Researcher: A leucine flanked by acidic residues marks this site, where a helix meets a beta strand in an acylphosphatase from Rhodobacterales. The binder is a nanobody.

The target sequence is: MLRPMAVRTIISGRVQGVGFRAFTRDAARSRDLRGWVRNRDDGTVEAHVEGPDREIESLLTELGRGPTFGSVSSVETEDVDDTGATGFEIRR

The starting nanobody is: QVQLQESGGGLVQPGGSLRLSCAASGFISRFAVMNWVRQAPGEGREWVSSIRWFSGTTYYADSVKGRFTIARDNVKNTLYLLMDSLKSDDTAVYYCARSKTYNSFDISTFDSWGQGTQVTVSS

Folding the sequences together gives this model.
């Protein structure tokens, strides 16, 4: 049996200090997606997202639009292993 | 990181058909949005069509809707543009490119541009 796949995404732009992590958490939770989001030291935001692919695609579309006070210049994704997350949380 | 190369352009009479290909080397993300853009002589670039790599959902500029079909082949890692009912106004260099933000069909957000392939429609 193939492993379930999840998505790791790196979001670049004016994305730290503008409420982007809360935006991501709320958008993911509203879609019943699981995982986490965090700021990286290089100024990007990283998210790990588990759930149905249709909802992940919807989330990625919303992340590319970004929050009101920020701007997104790129969204990169990579397939990763599902970890069995049970909620969606902001991480340090 | 993906590198794109277009092919399949040529000279065709009005009403004719062509199929353009965009071969990708390197990885296309499962959720990528891939695009065709064209540039006629002396004009700016014009968005033509987009496809979401995962879902296969397609989008078209009004100027080509009903005449052009965008498609992808996940196995061959190749994007296509099937052009029917070609008109002189379709003469342009055609490029494929990737959207950086997965949400925008705004050319300013595109990257990984190929080198282009010339399509010429003339009698």
């Amino acid at each position: 049996m193939l492993r379930p796949m999840a998505v790791r995404t790196i979001i670049s732009g004016r994305v730290q200090g503008v409420g982007f992590r809360a935006f991501t958490r709320d958008a993911a939770r509203s879609r019943d997606l699981r995982g986490w989001v965090r700021n990286r030291d290089d100024g990007t935001v990283e998210a790990h997202v588990e759930g149905p692919d249709r909802e992940i695609e919807s989330l990625l579309t919303e992340l590319g639009r970004g929050p009101t006070f920020g701007s997104v210049s790129s969204v990169e994704t990579e397939d990763v292993d599902d970890t069995g997350a049970t909620g969606f949380e902001i991480r340090r | 990181q993906v590198q794109l190369q277009e092919s399949g352009g040529g000279l065709v009479q009005p009403g004719g058909s062509l199929r353009l290909s965009c071969a990708a080397s390197g990885f296309i993300s499962r959720f990528a949005v891939m695009n065709w853009v064209r540039q006629a002589p002396g004009e700016g670039r014009e968005w033509v069509s987009s496809i979401r790599w995962f879902s296969g959902t397609t989008y078209y500029a009004d100027s080509v809707k009903g005449r052009f079909t965008i498609a992808r082949d996940n196995v061959k890692n190749t994007l296509y543009l099937l052009m029917d009912s070609l008109k002189s106004d379709d003469t342009a260099v055609y490029y494929c490119a990737r959207s950086k933000t997965y949400n925008s069909f705004d050319i300013s957000t595109f990257d990984s541009w190929g080198q282009g392939t010339q399509v010429t429609v003339s009698s």

How do they meet?

Modeller: The structures are computed, and every effect on binding is a prediction model's judgement of the interface, not a measurement. Numbering runs sequentially along each chain, with no antibody scheme.

That leucine is the target's L60. In the nanobody's first binding loop, CDR1, F31 lies against it and R30 pairs with target D53 and D79. CDR2 faces the helix around target E57, while CDR3 follows the strand around target V75. Each round mutates the incumbent, the best design so far.

Researcher: What does S29T+F31V do in CDR1?

Modeller: It is predicted to bind far worse, so the starting design stays. Binder S29 hydrogen-bonds to target T77, and F31 nestles among target V7, D53, I56, E57 and L60. The mutant has no reliable pose, so blaming the lost ring is only an inference.

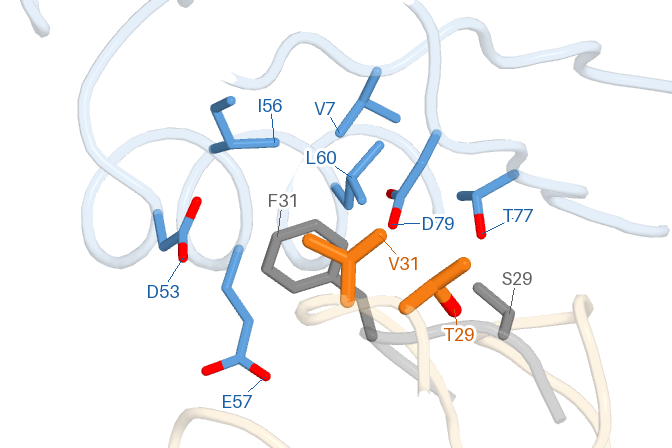
S29T+F31V beside target V7, I56, L60 and T77, with old side chains gray, new ones orange and target residues blue. Here and below, any dashes link polar atoms that lie close in one sampled model; only those that persist from model to model count as bonds in the text.

Researcher: And S29Q+K100H, in CDR1 and CDR3?

Modeller: Predicted binding is about the same, and neither mutation is kept. Binder Q29 bonds to the backbone of target T77. H100 retains the lysine's contact with target S74 and its backbone pairing with V75, and adds a hydrogen bond to E76. Backbone pairing needs no particular side chain, which may explain the tolerance.

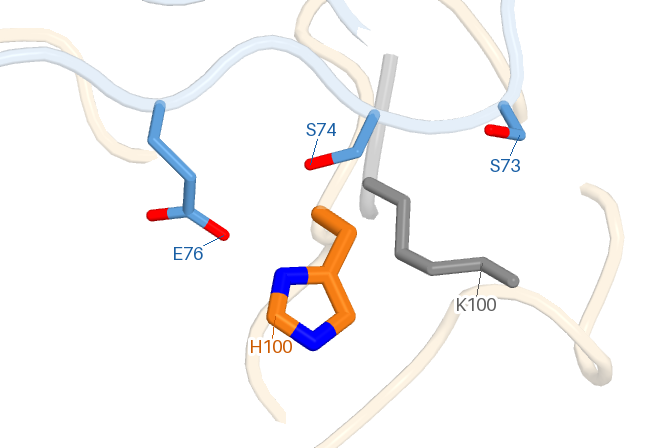
K100H with target S73, S74 and E76.

Researcher: What about F31V+S55N, which brings in CDR2?

Modeller: The modelled interaction gets much weaker, and the pair is dropped. Valine reaches only V7 and L60 of the target patch that phenylalanine covers. Binder N55 rests against target E57 without the serine's hydrogen bond. The pose shifts too, costing binder R30 its salt bridge to target D79.

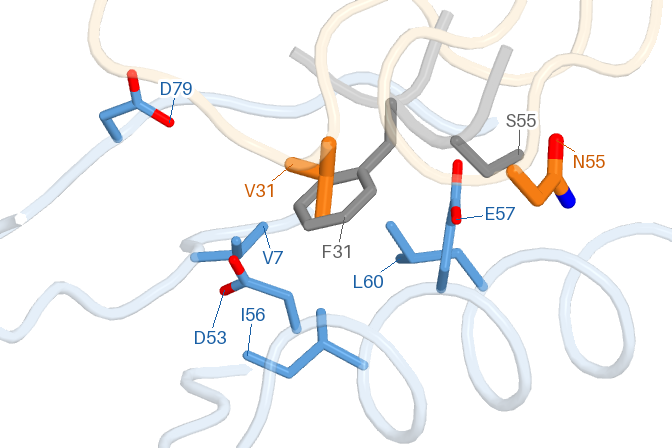
F31V+S55N with target V7, D53, E57 and L60.

Researcher: How does S29G+F31V fare?

Modeller: It is less likely to bind, by the model, so the incumbent stands. Glycine gives up the hydrogen bond to target T77, while valine touches target V7, L60 and T77 but leaves D53, I56 and E57. The nanobody shifts and loses salt bridges to target D79 and E76. F31V never appears alone, but its record with different partners suggests that valine is too small here.

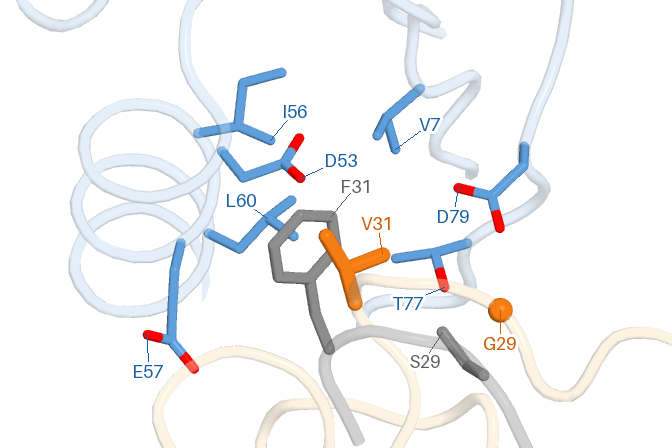
S29G+F31V with target V7, L60, T77 and D79.

Researcher: What comes of K100I+N103S, both in CDR3?

Modeller: The pair is predicted to weaken binding and is not kept. Binder I100 preserves the contacts with target S74 and V75. S103 bonds to the backbone of target G64 but lacks the asparagine's contact with T61. That loss could matter, as could removing a positive charge near an acidic surface.

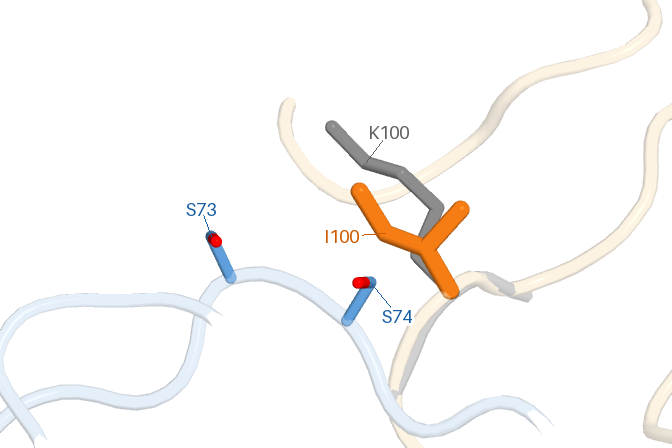
K100I with target S73 and S74.

Researcher: And I28T+Y102W, in CDR1 and CDR3?

Modeller: The modelled interaction gets stronger, making this the incumbent. Binder I28 has no steady contact, whereas T28 bonds to the backbone of target T77, lies against E78 and pairs backbone to backbone with D79. Its neighbour S29 gains contacts along the same stretch. Binder W102 still covers target L60 and V75 but loses the tyrosine's contact and hydrogen bond with T77. The closer fit of CDR1 to the strand is a plausible cause, though neither mutation is isolated.

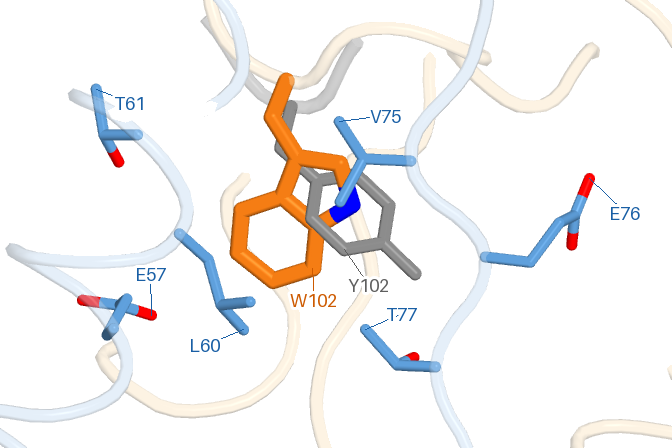
Y102W with target L60, V75 and T77.

Researcher: What happens with R30N+R52Q, in CDR1 and CDR2?

Modeller: Predicted binding falls sharply, so both arginines stay. Binder R30 reaches target M5 and forms salt bridges with D53 and D79. Asparagine keeps hydrogen bonds to those aspartates but cannot pair with their charge. Binder Q52 only grazes target E57 and T61, where the arginine lies against both and bonds to T61. Lost reach and lost charge probably both contribute.

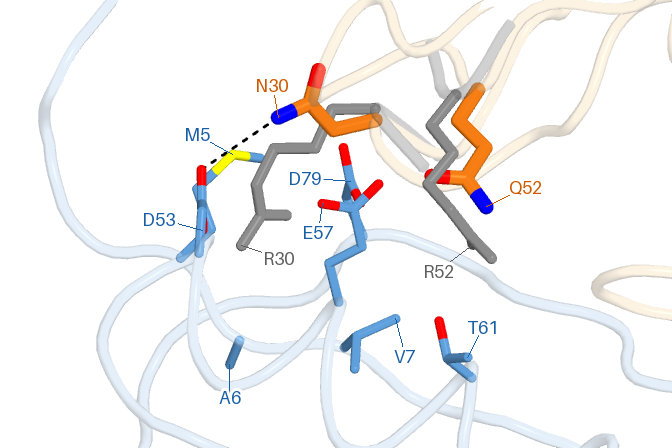
R30N+R52Q with target M5, D53, E57, T61 and D79.

Researcher: How about S29G+T101V, in CDR1 and CDR3?

Modeller: The model sees little change, and the incumbent remains. Glycine loses the serine's hydrogen bonds to target T77 and D79, and binder T28 loses its own as well. V101 touches target S74 where threonine touches S73. New contacts may compensate, including binder F27 against target D79 and backbone pairing between binder K100 and target T77.

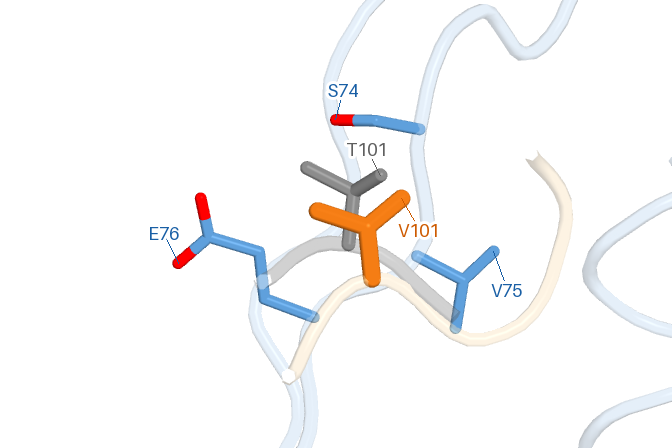
T101V with target S74, V75 and E76, the old binder laid onto the new pose.

Researcher: What does R52F+T57D do within CDR2?

Modeller: It is predicted to bind better, and both mutations carry forward. Binder F52 lies against target E57 but gives up the arginine's bond to T61. Binder D57, replacing a threonine with no steady contact, puts a negative charge near target E57, which is normally unfavorable. The contacts do not explain this gain.

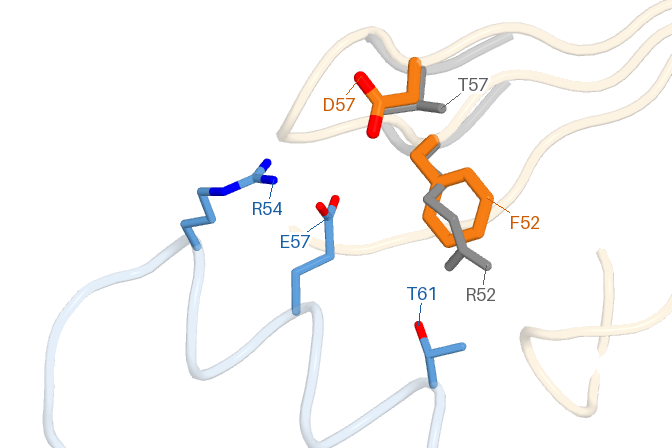
R52F+T57D with target R54, E57 and T61.

Researcher: And S55H+N103E, in CDR2 and CDR3?

Modeller: This round weakens the modelled interaction and is set aside. Binder S55 bonds to target E57 through both backbone and side chain. Histidine bonds to target R54 and E57, but the backbone bond goes, and binder F54 loses contact with target R54. Binder E103 merely brushes target G64 and R65, where asparagine has no steady partner. Histidine may crowd the loop, or the added acid may suit this surface poorly.

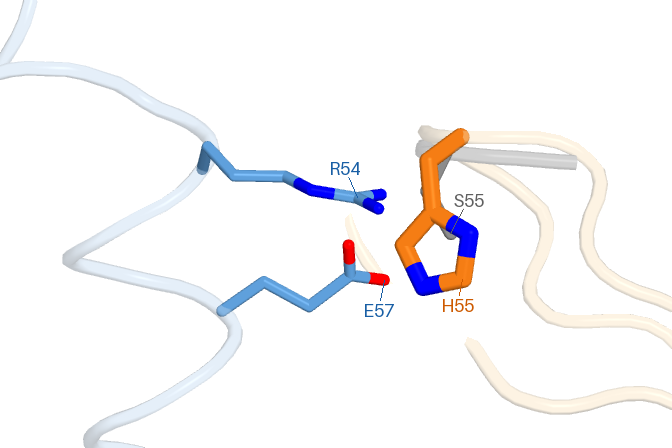
S55H with target R54 and E57.

Researcher: What follows from T28I+S29G in CDR1?

Modeller: The design is far less likely to bind, by the model, so T28 and S29 stay. Neither new residue holds the target strand from T77 to D79, and binder R30 loses target M5 and its backbone bond to D79. Since S29G is tolerated alongside T101V, losing the threonine looks the likelier cause, although the backgrounds differ.

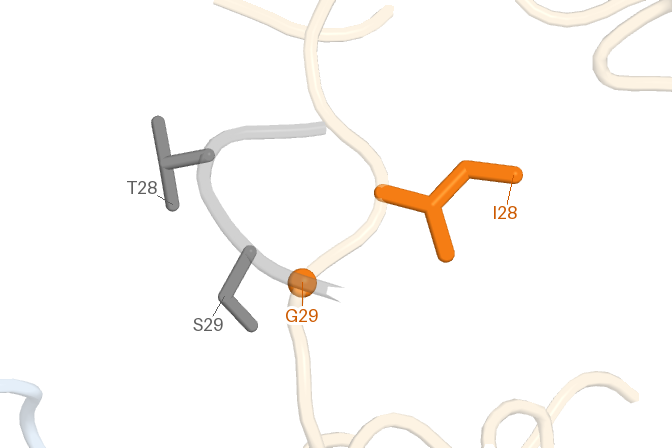
T28I+S29G, the old binder laid onto the new pose, with no target residue drawn.

Researcher: What about F31T+K100W, in CDR1 and CDR3?

Modeller: It is predicted to bind much worse and is discarded. Of the phenylalanine's target patch, threonine keeps only L60, adding a bond to the backbone of V75. Binder W100 touches target S74 but no longer pairs with V75, and the pose shifts. This fits a need for a large nonpolar residue at binder position 31, though the tryptophan's bulk may also hurt.

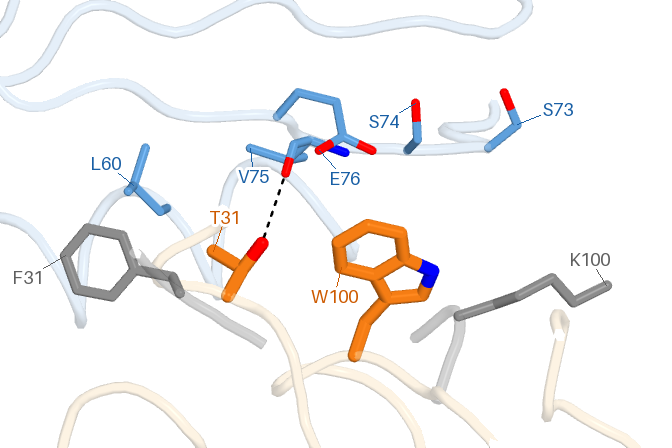
F31T+K100W with target L60, S74 and V75, the old binder laid onto the new pose.

Researcher: How does R98N+T101A fare in CDR3?

Modeller: The modelled interaction gets weaker, leaving the incumbent in place. Asparagine loses the salt bridge from binder R98 to target E76. Alanine only skims the surface around target V72 and S73, where threonine makes steady contact. Binder D111 no longer sits near the like charge of target E76, but that relief is apparently not enough.

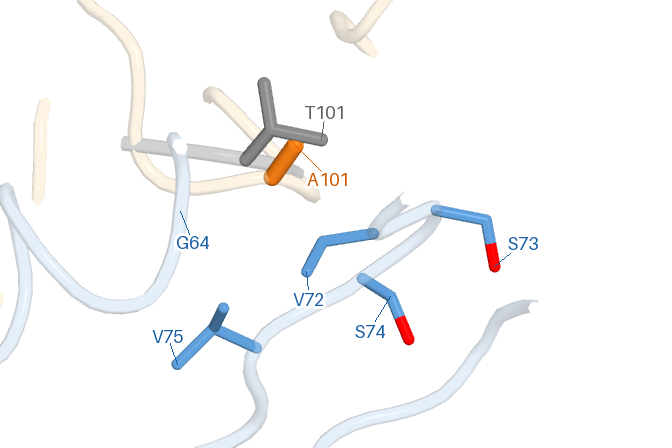
T101A with target G64, V72, S73, S74 and V75.

Researcher: And S29R+F54S, in CDR1 and CDR2?

Modeller: That pair is predicted to weaken binding greatly, and neither is kept. Binder R29 finds no steady partner where serine fits against target T77 to D79, and binder T28 lets go of the strand too. S54 makes a backbone bond to target E57 but loses the ring's coverage of target D53, R54 and E57. Adding positive charge near acids seems to be no substitute for fit.

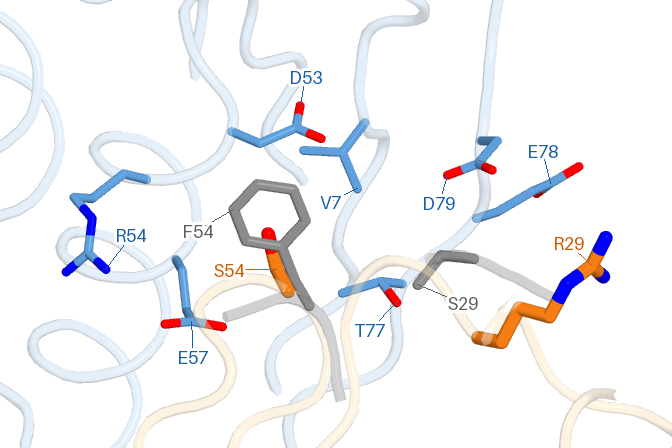
S29R+F54S with target D53, R54, E57, T77 and D79.

Researcher: What does D57R+T109N do, in CDR2 and CDR3?

Modeller: It is predicted to strengthen binding and becomes the incumbent. Binder R57 makes no steady contact, but the like-charge pairing with target E57 is gone. Binder position 109 has no steady contact before or after. Elsewhere, binder T101 gains target S74, and W102 trades target V75 for E57. Relief of repulsion is a reasonable inference, though T109N may contribute.

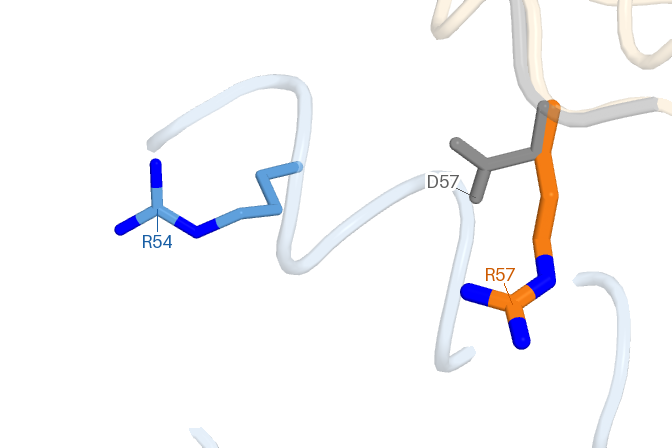
D57R with target R54.

Researcher: How about R30F+N103Q, in CDR1 and CDR3?

Modeller: Binding is much less likely, by the model, so the pair is dropped. Binder F30 still touches target M5 and keeps the backbone bond to D79, but cannot form salt bridges with D53 and D79. Q103 bonds to the backbone of target T61, which asparagine only grazes. As in the round with R30N, the result suggests that the arginine's charge matters.

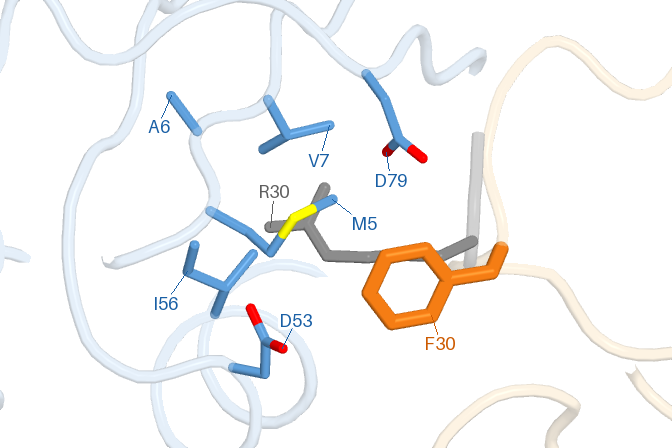
R30F with target M5, D53 and D79.

Researcher: And S29N+W102I, in the same loops?

Modeller: The modelled interaction gets far weaker, and the incumbent holds. Binder N29 keeps the hydrogen bond to target T77 but loses the serine's close fit along the strand, while binder T28 and R30 lose their backbone bonds to target D79. I102 touches target L60 and T61 but, unlike tryptophan, misses E57. Either the loosened CDR1 or the smaller CDR3 side chain could be responsible.

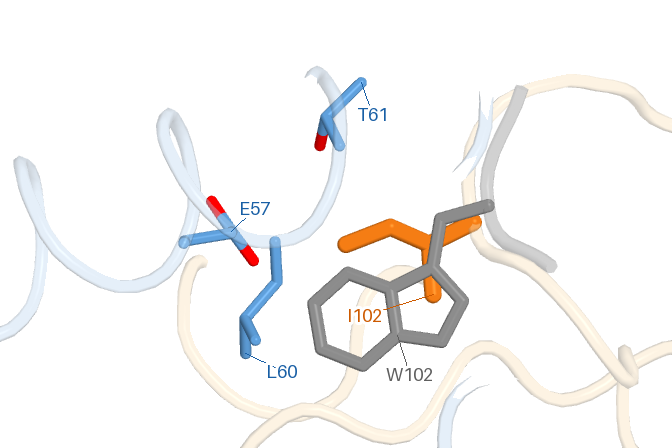
W102I with target E57, L60 and T61.

Researcher: Which design comes out best overall?

Modeller: The one carrying I28T+R52F+T57R+Y102W+T109N. It is predicted to bind far better than the start, and its interface is modelled with confidence.

Its sequence is: QVQLQESGGGLVQPGGSLRLSCAASGFTSRFAVMNWVRQAPGEGREWVSSIFWFSGRTYYADSVKGRFTIARDNVKNTLYLLMDSLKSDDTAVYYCARSKTWNSFDISNFDSWGQGTQVTVSS

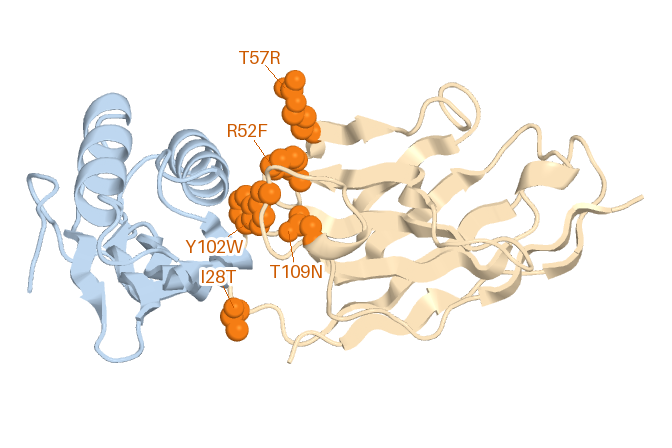
The whole final complex, with the target pale blue, the binder pale orange and side chains that differ from the start as orange spheres.

Researcher: So what does this target want from a binder?

Modeller: The mutations come in pairs, so preferences at single positions are inferences. The predictions favor a CDR1 lying close along target T77 to D79, with small hydroxyl residues at binder 28 and 29. They favor arginine at binder 30, reaching target D53 and D79, and a large aromatic ring at 31 over target V7, I56 and L60.

Along the target helix, the favored design places aromatic side chains at binder 52, 54 and 102, with the small S55 bonding to target E57. In CDR3, it keeps R98 paired with target E76, the backbone of K100 paired with target V75, and T101 against target V72.

The predictions argue against shrinking binder 31, 54 or 102, removing the charge at 30 or 98, leaving an acid at binder 57, and any mutation that pulls CDR1 off the strand without supplying new contacts.